Engineer: The target is a ParA family protein from Methanobrevibacter sp.: MRKKCVIFAQKIRTGEDTMKTVLIANQKGGVGKTLIADELCFSLERDKIPFNFYDLDNQGSAIHETTEDPDAVIQVVDTAGELTVRLTGWIEEADFIIVPTMMSNRDLAPLERMIGILQPWIDKGKPVLFVFNRWDRFNVTKEFISYFNKCYPDLKTAILSNTTAFNQAGAAGISIHEFQPSNIGCKQIEHIYSTVKYELNLKDWRLS

The starting nanobody, numbered sequentially like the target, is: EVQLVESGGGLVQAGGSLRLSCVASGIDISYISMAWYRQPPGNERDWVATIYNRSSIYADSVKGRFTVSRDNAKNTLYLQMNSLEPEDTATYYCWDLLNDIWGQGTLVTVSS

In silico complex, binder last:
Amino acid sequence: MRKKCVIFAQKIRTGEDTMKTVLIANQKGGVGKTLIADELCFSLERDKIPFNFYDLDNQGSAIHETTEDPDAVIQVVDTAGELTVRLTGWIEEADFIIVPTMMSNRDLAPLERMIGILQPWIDKGKPVLFVFNRWDRFNVTKEFISYFNKCYPDLKTAILSNTTAFNQAGAAGISIHEFQPSNIGCKQIEHIYSTVKYELNLKDWRLS
Amino acid sequence: EVQLVESGGGLVQAGGSLRLSCVASGIDISYISMAWYRQPPGNERDWVATIYNRSSIYADSVKGRFTVSRDNAKNTLYLQMNSLEPEDTATYYCWDLLNDIWGQGTLVTVSS
């Protein structure tokens, strides 16, 4: 499959609405970027919010293909994770950044490197959400999160549970909400999505 | 065993204030995300607010009127509700995403 070229959409001010960009980024692979990207796209679909999706990770297995909607108010960008001039440009232009990570001892140094890369933008007020993927109840996982929150008290965090339902939904080409509506992962995705909507000032049409 | 117990609900006139409490036992809620949801009569549960370690976010319908906070020493989550409106009438639940535990709820009724 040929690598897709993606033109970063220029923000256009037409009245009060502008295009918003959610970047899903980490330099380390296998941390759940594609999962989060797909579930966010499904959440936007359920809310009938028009969006663009760009899959820049040529090794990804996203359910959604790169797509554009002429009425889009938000775009979701799933990155390749390489630190390049293009990644730095995406970080600068993003309105919200999601950083998925695992919670092993091998994940801490890459995560702290990513924090170091993001810190100048975080200091200027850029919204960033760190998502701890494959959370379970074992003490190692809880200790990792406790350590992180003590060392980085101003960084926002969320959790995705270690459930096979995410993989099974992906294999079926559907959202976790459609696959297993009672699964805790549904509420965890809803929480991540609510955070994105809050930080981007997206209107919750269900409340109006 | 993990339990969340809400309290502080009741009847209040429009424009009034209430503070809800959610006391956790069996889990330390320090440094984890906790949330408030509400279920208006005859409707589904709606998200109200989420608290992270040092920051919080709010649904548009409550922004500027409600404040979520946490007292780690008391292992308690709070929801301060000001300028209450009849549309705020609901059963309010706290939620621990980590363990998928909800409290029993506390009813808030706002009269016009």
């Amino acid at each position: 499959m040929r690598k897709k070229c993606v033109i970063f959409a220029q923000k256009i001010r037409t009245g009060e609405d502008t295009m918003k960009t959610v970047l899903i980024a980490n330099q380390k692979g296998g941390v759940g970027k594609t999962l989060i990207a797909d579930e966010l796209c499904f959440s936007l679909e359920r809310d009938k919010i028009p969006f663009n999706f760009y899959d820049l990770d040529n090794q990804g297995s996203a359910i959604h293909e790169t797509t554009e909607d002429p009425d889009a108010v938000i775009q979701v960008v799933d990155t390749a994770g390489e630190l390049t001039v293009r990644l730095t440009g995406w970080i600068e232009e993003a309105d919200f950044i999601i950083v998925p990570t695992m919670m092993s001892n091998r994940d801490l140094a890459p995560l702290e490197r990513m924090i170091g890369i993001l810190q100048p933008w975080i200091d200027k007020g850029k919204p960033v959400l760190f998502v701890f993927n494959r959370w379970d109840r074992f003490n190692v996982t809880k200790e990792f999160i406790s350590y992180f929150n003590k060392c980085y008290p101003d960084l926002k965090t969320a959790i995705l549970s270690n459930t096979t339902a995410f993989n099974q939904a992906g294999a079926a080409g559907i959202s976790i909400h459609e696959f297993q509506p009672s699964n805790i992962g549904c509420k965890q995705i809803e929480h991540i999505y609510s955070t994105v909507k809050y930080e981007l000032n997206l209107k919750d049409w269900r409340l109006s | 065993e993990v339990q969340l117990v809400e309290s502080g609900g009741g009847l209040v006139q429009a424009g009034g204030s209430l503070r809800l409490s959610c006391v956790a036992s069996g889990i330390d809620i320090s440094y984890i995300s906790m949330a408030w949801y509400r279920q208006p009569p005859g409707n589904e549960r709606d998200w109200v607010a989420t608290i992270y370690n040092r920051s919080s976010i709010y649904a548009d319908s409550v922004k500027g009127r409600f404040t979520v906070s946490r007292d780690n020493a008391k292992n308690t989550l709070y929801l301060q509700m000001n300028s209450l409106e009849p549309e705020d009438t609901a059963t309010y639940y706290c939620w621990d995403l980590l363990n998928d535990i909800w409290g029993q709820g506390t009813l808030v009724t706002v009269s016009s």

Analyst: Every structure and binding effect here is a computer prediction, not a measurement.

Engineer: What does Y52->S + D100->W do to the nanobody?

Analyst: Y52, in CDR2, lies against target K156, T157 and H191 and hydrogen-bonds to H191 and T195. D100, in CDR3, touches target I184 and forms a salt bridge with K187. The mutant is predicted to bind far worse, with no reliable placement on the target. Losing the ring, the salt bridge or both could be responsible.

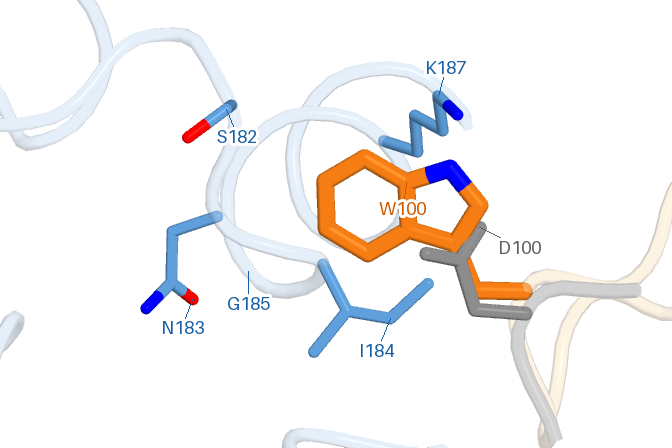
D100->W near target I184 and K187, overlaid on the parent's pose, with the old side chain gray, the new one orange and target residues blue. These views use one predicted model apiece and draw its polar contacts as dashes; only those that persist from model to model count as bonds in the text.

Engineer: And Y52->W + D100->F, replacing those same residues?

Analyst: This pair is expected to enhance affinity and becomes the parent. W52 rests against target K156 and T195 and hydrogen-bonds to the T157 backbone, while F100 meets W135, I159, I184 and Q188. Both rings plausibly bury nonpolar surface, though their contributions can't be separated.

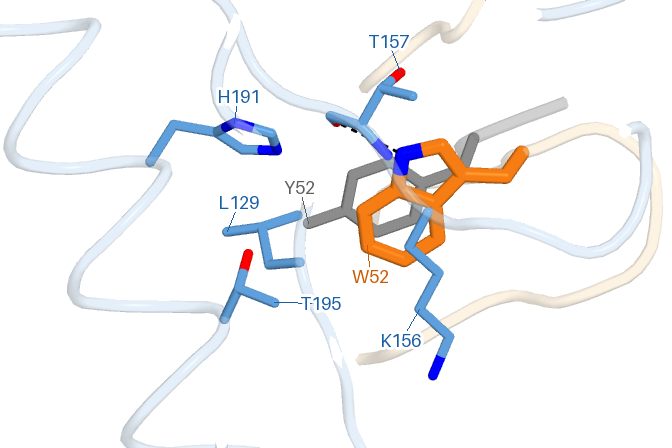
Y52->W beside target K156, T157, H191 and T195.

Engineer: Next is S33->N + N99->D. What do the old residues touch?

Analyst: S33 in CDR1 hydrogen-bonds to target T157, and N99 in CDR3 to K142. The mutant is predicted to bind better, so both changes carry forward. N33 reaches the backbone of T157 as well as its side chain, and D99 forms a salt bridge with K142. The longer amide, the complementary charge or both may help.

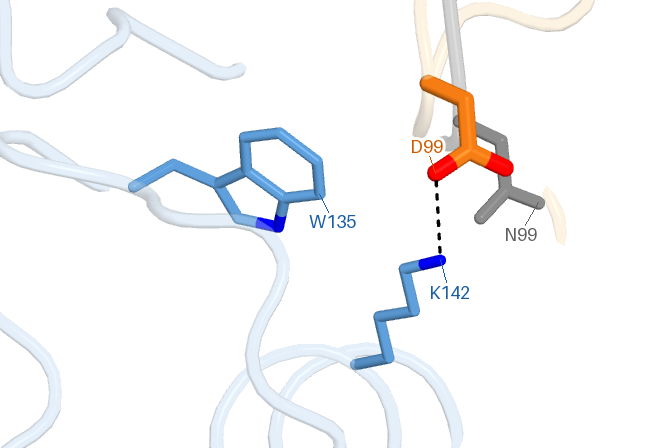
N99->D with target W135 and K142.

Engineer: F100 now contacts target I184, K187 and Q188. What about F100->D alone?

Analyst: Predicted affinity is essentially unchanged, and the parent stays. D100 keeps only the I184 contact. The ring therefore looks dispensable, which suggests that W52 drove the earlier gain.

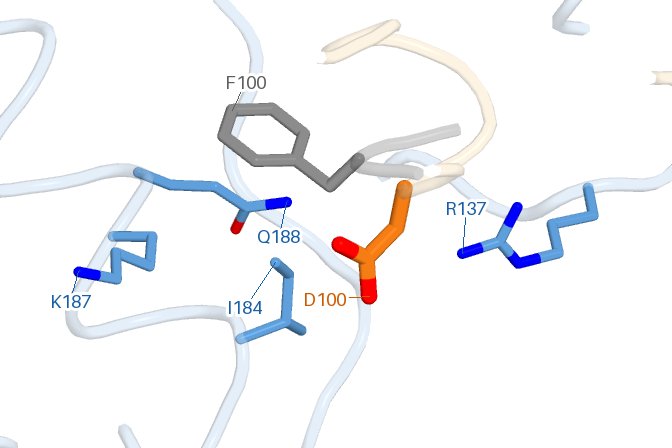
F100->D near target I184, K187 and Q188.

Engineer: How does S56->L + F100->H fare?

Analyst: S56 in CDR2 only grazes target Y198, and F100 still sits by I184, K187 and Q188. A large reduction in affinity is expected, and no trustworthy complex emerges. Since position 100 accepts aspartate, leucine at 56 is a suspect, but histidine could also be at fault.

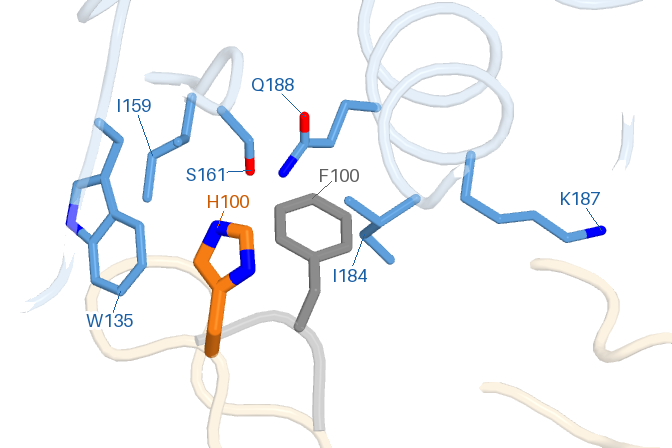
F100->H among target W135, I159, I184, K187 and Q188.

Engineer: Binder T50, in CDR2, leans on target H191 and hydrogen-bonds to it. What happens with T50->N?

Analyst: It is predicted to bind much worse. N50 merely brushes target H191 and T195. In this parent, the amide apparently fails to replace threonine's bond and close fit.

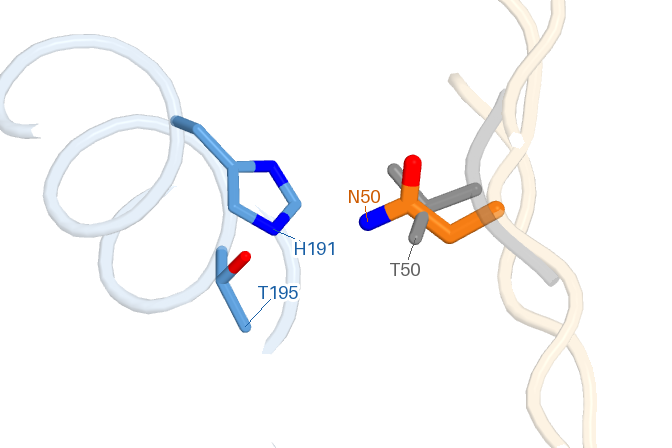
T50->N beside target H191 and T195.

Engineer: Consider Y58->H + L97->I + F100->M.

Analyst: Y58 in CDR2 skims target Y198, L97 in CDR3 rests on H191, and F100 has its I184, K187 and Q188 contacts. Together the changes are expected to reduce affinity sharply. H58 still skims Y198, I97 meets I159 and H191, and M100 shifts to W135 and I184. These modest differences don't explain the loss.

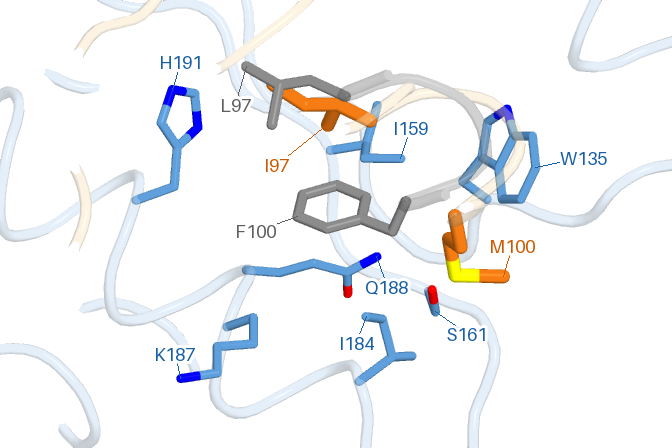
F100->M and L97->I with target W135, I159, I184 and H191.

Engineer: What about Y31->F + N33->F in CDR1?

Analyst: Y31 lies along target N149 and K150, with its backbone bonded to N149, and N33 hydrogen-bonds to T157. Predicted binding is far worse, without a dependable pose. Phenylalanine cannot make N33's side-chain bonds and may crowd the target strand, although Y31's lost hydroxyl could matter too.

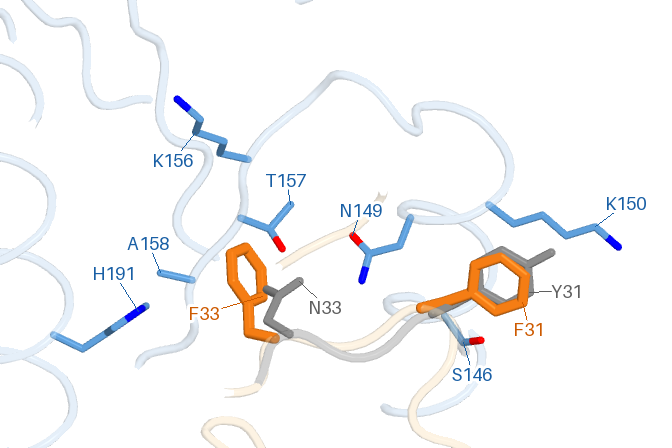
N33->F and Y31->F near target N149, K150 and T157, overlaid on the parent's pose.

Engineer: And S56->N + L98->F + D99->F?

Analyst: S56 is at the fringe of target Y198, L98 in CDR3 sits against W135, K142 and I145, and D99 pairs with K142. This mutant is predicted to bind far worse. N56 has no lasting contact, F98 touches W135, I145 and I159, and F99 touches W135 and K142. The salt bridge is gone, and binder D60 approaches the like-charged target D204. Those electrostatic costs, or crowding by adjacent rings, may contribute.

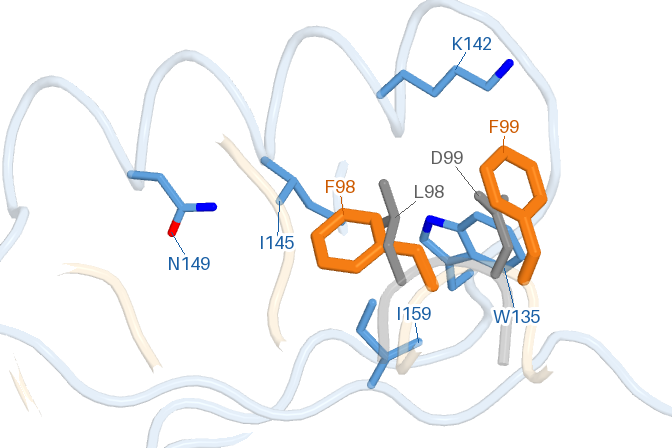
L98->F and D99->F with target W135, K142, I145 and I159.

Engineer: What comes of S55->G + Y58->L + D99->P?

Analyst: In CDR2, S55 and Y58 make glancing contact with target K156 and Y198 respectively, while D99 holds the K142 salt bridge. Affinity is expected to drop steeply, and the binder's position becomes uncertain. Glycine loosens a backbone and proline restricts it, so either loop might change shape.

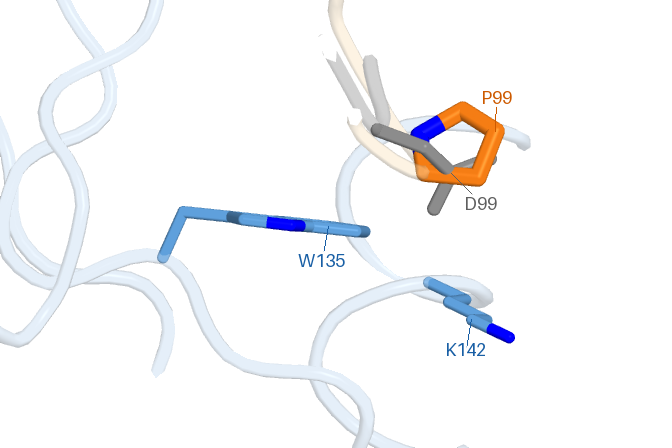
D99->P near target W135 and K142.

Engineer: How about W52->D + L98->K?

Analyst: W52 lies against target K156 and bonds to the T157 backbone, and L98 meets W135, K142 and I145. The mutant is predicted to bind much worse, with no credible docking arrangement. Aspartate gives up the broad ring, and lysine would bring positive charge near K142 and nonpolar side chains. Either could be costly.

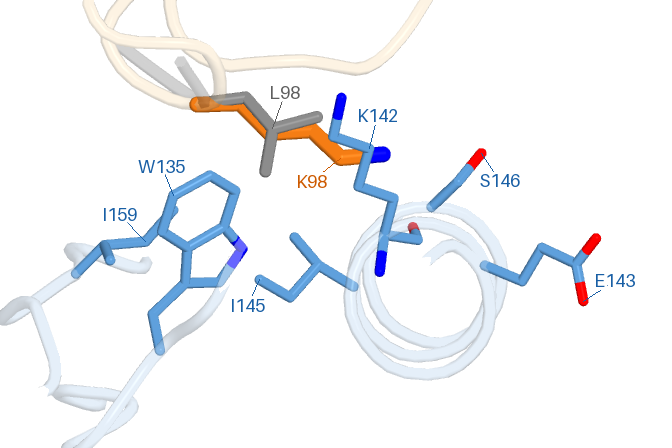
L98->K near target W135, K142 and I145, overlaid on the parent's pose.

Engineer: Next comes N53->P + L98->T + F100->D.

Analyst: N53 in CDR2 touches target P153, L98 touches W135, K142 and I145, and F100 touches I184, K187 and Q188. The combination is expected to enhance affinity, making it the parent. P53 contacts N149 and P153, T98 contacts W135 and I159, and D100 keeps I184. Binder R54 also gains a backbone-to-backbone bond with target P153. F100->D was neutral alone, so the benefit probably comes from proline shaping CDR2, the smaller residue at 98, or both.

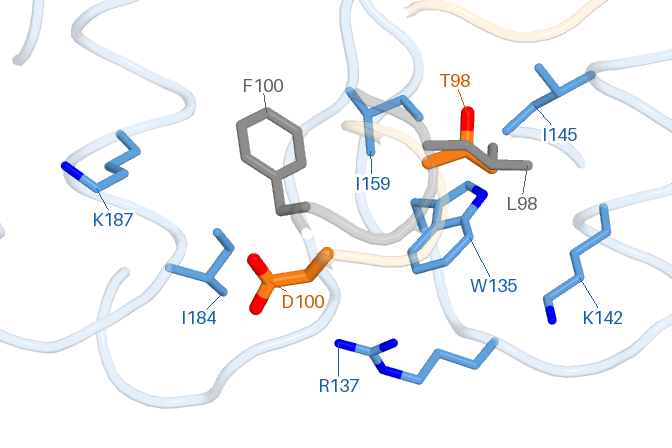
L98->T and F100->D with target W135, I145, I159 and I184.

Engineer: In this parent, T50 only grazes target H191. What does T50->N do here?

Analyst: Now it is predicted to bind better, and it is kept. N50 rests on target H191 and hydrogen-bonds to S194 and T195, while binder W52 gains contact with H191 and T195. The intervening changes seem to have shifted the fit, leaving threonine little to lose and putting partners within the amide's reach.

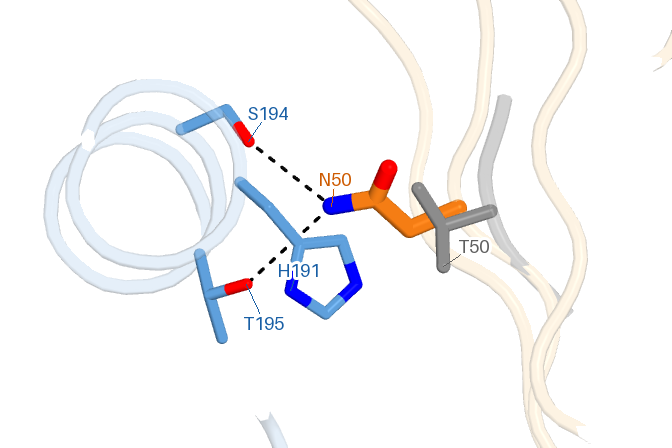
T50->N with target H191, S194 and T195.

Engineer: What about N50->F + L97->I + D99->G?

Analyst: N50 has those new hydrogen bonds, L97 lies on target H191, and D99 still pairs with K142. Enhanced affinity is predicted, and all three changes carry forward. F50 sits against H191 and S194, I97 keeps H191, and G99 just brushes W135. Binder framework residues Y37 and W47 gain hydrogen bonds to target E190 and S194 respectively. Closer packing along this helix may outweigh the lost polar contacts, but no single change can be credited.

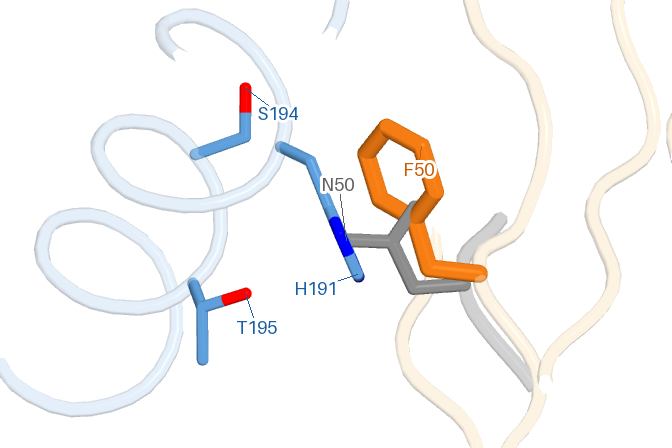
N50->F beside target H191, S194 and T195.

Engineer: And I32->D + S56->R?

Analyst: I32 in CDR1 and S56 have only slight contact with target N149 and Y198 respectively. Affinity is expected to stay about the same, so the parent remains. D32 forms a salt bridge with K142 and a hydrogen bond to S146, while R56 finds no steady partner. Losses elsewhere may offset this, as binder F50, K63 and D100 leave target S194, Y198 and I184.

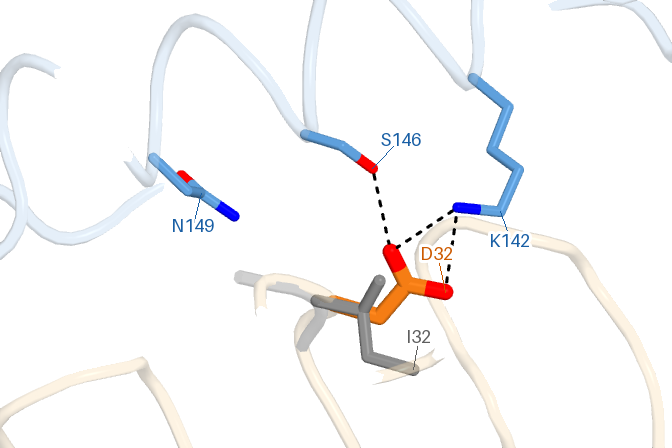
I32->D with target K142, S146 and N149.

Engineer: Which design comes out best overall?

Analyst: That same parent, predicted to bind far better than the start, with a confidently modelled interface. It carries S33->N + T50->F + Y52->W + N53->P + L97->I + L98->T + N99->G, with position 100 back at aspartate.

Its sequence is: EVQLVESGGGLVQAGGSLRLSCVASGIDISYINMAWYRQPPGNERDWVAFIWPRSSIYADSVKGRFTVSRDNAKNTLYLQMNSLEPEDTATYYCWDITGDIWGQGTLVTVSS

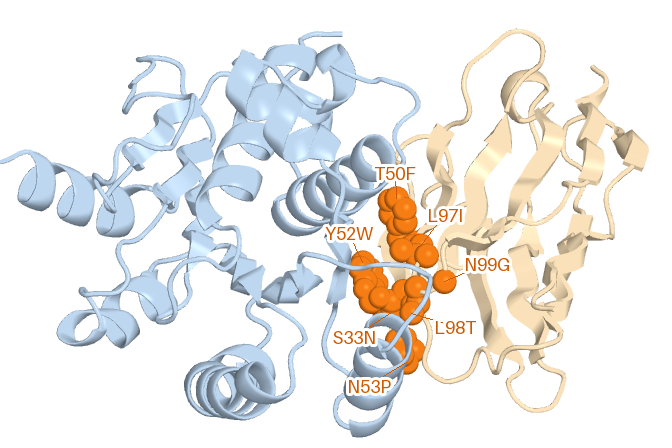
The final complex, with the target pale blue, the binder pale orange and side chains that differ from the start as orange spheres.

Engineer: So what does this target want from a binder?

Analyst: The predictions favor a large aromatic at binder position 52, covering target K156, H191 and T195 and bonding to the T157 backbone. They also favor a hydrogen-bonding residue at 33 for T157, with Y31 and P53 against N149 and R54 paired with D154.

Along the target helix, binder F50 and I97 cover H191, framework Y37 and W47 bond to E190 and S194, and W95 and W102 lie against K187. The preferred side chain at 50 depends on its surroundings. Compact threonine suits 98, position 100 accepts aspartate or phenylalanine, and a salt bridge to target K142 is optional.

The predictions discourage small residues at 52, a ring at 33, lysine or phenylalanine at 98, and replacing Y58. Each appears only alongside other changes, so these cautions are tentative.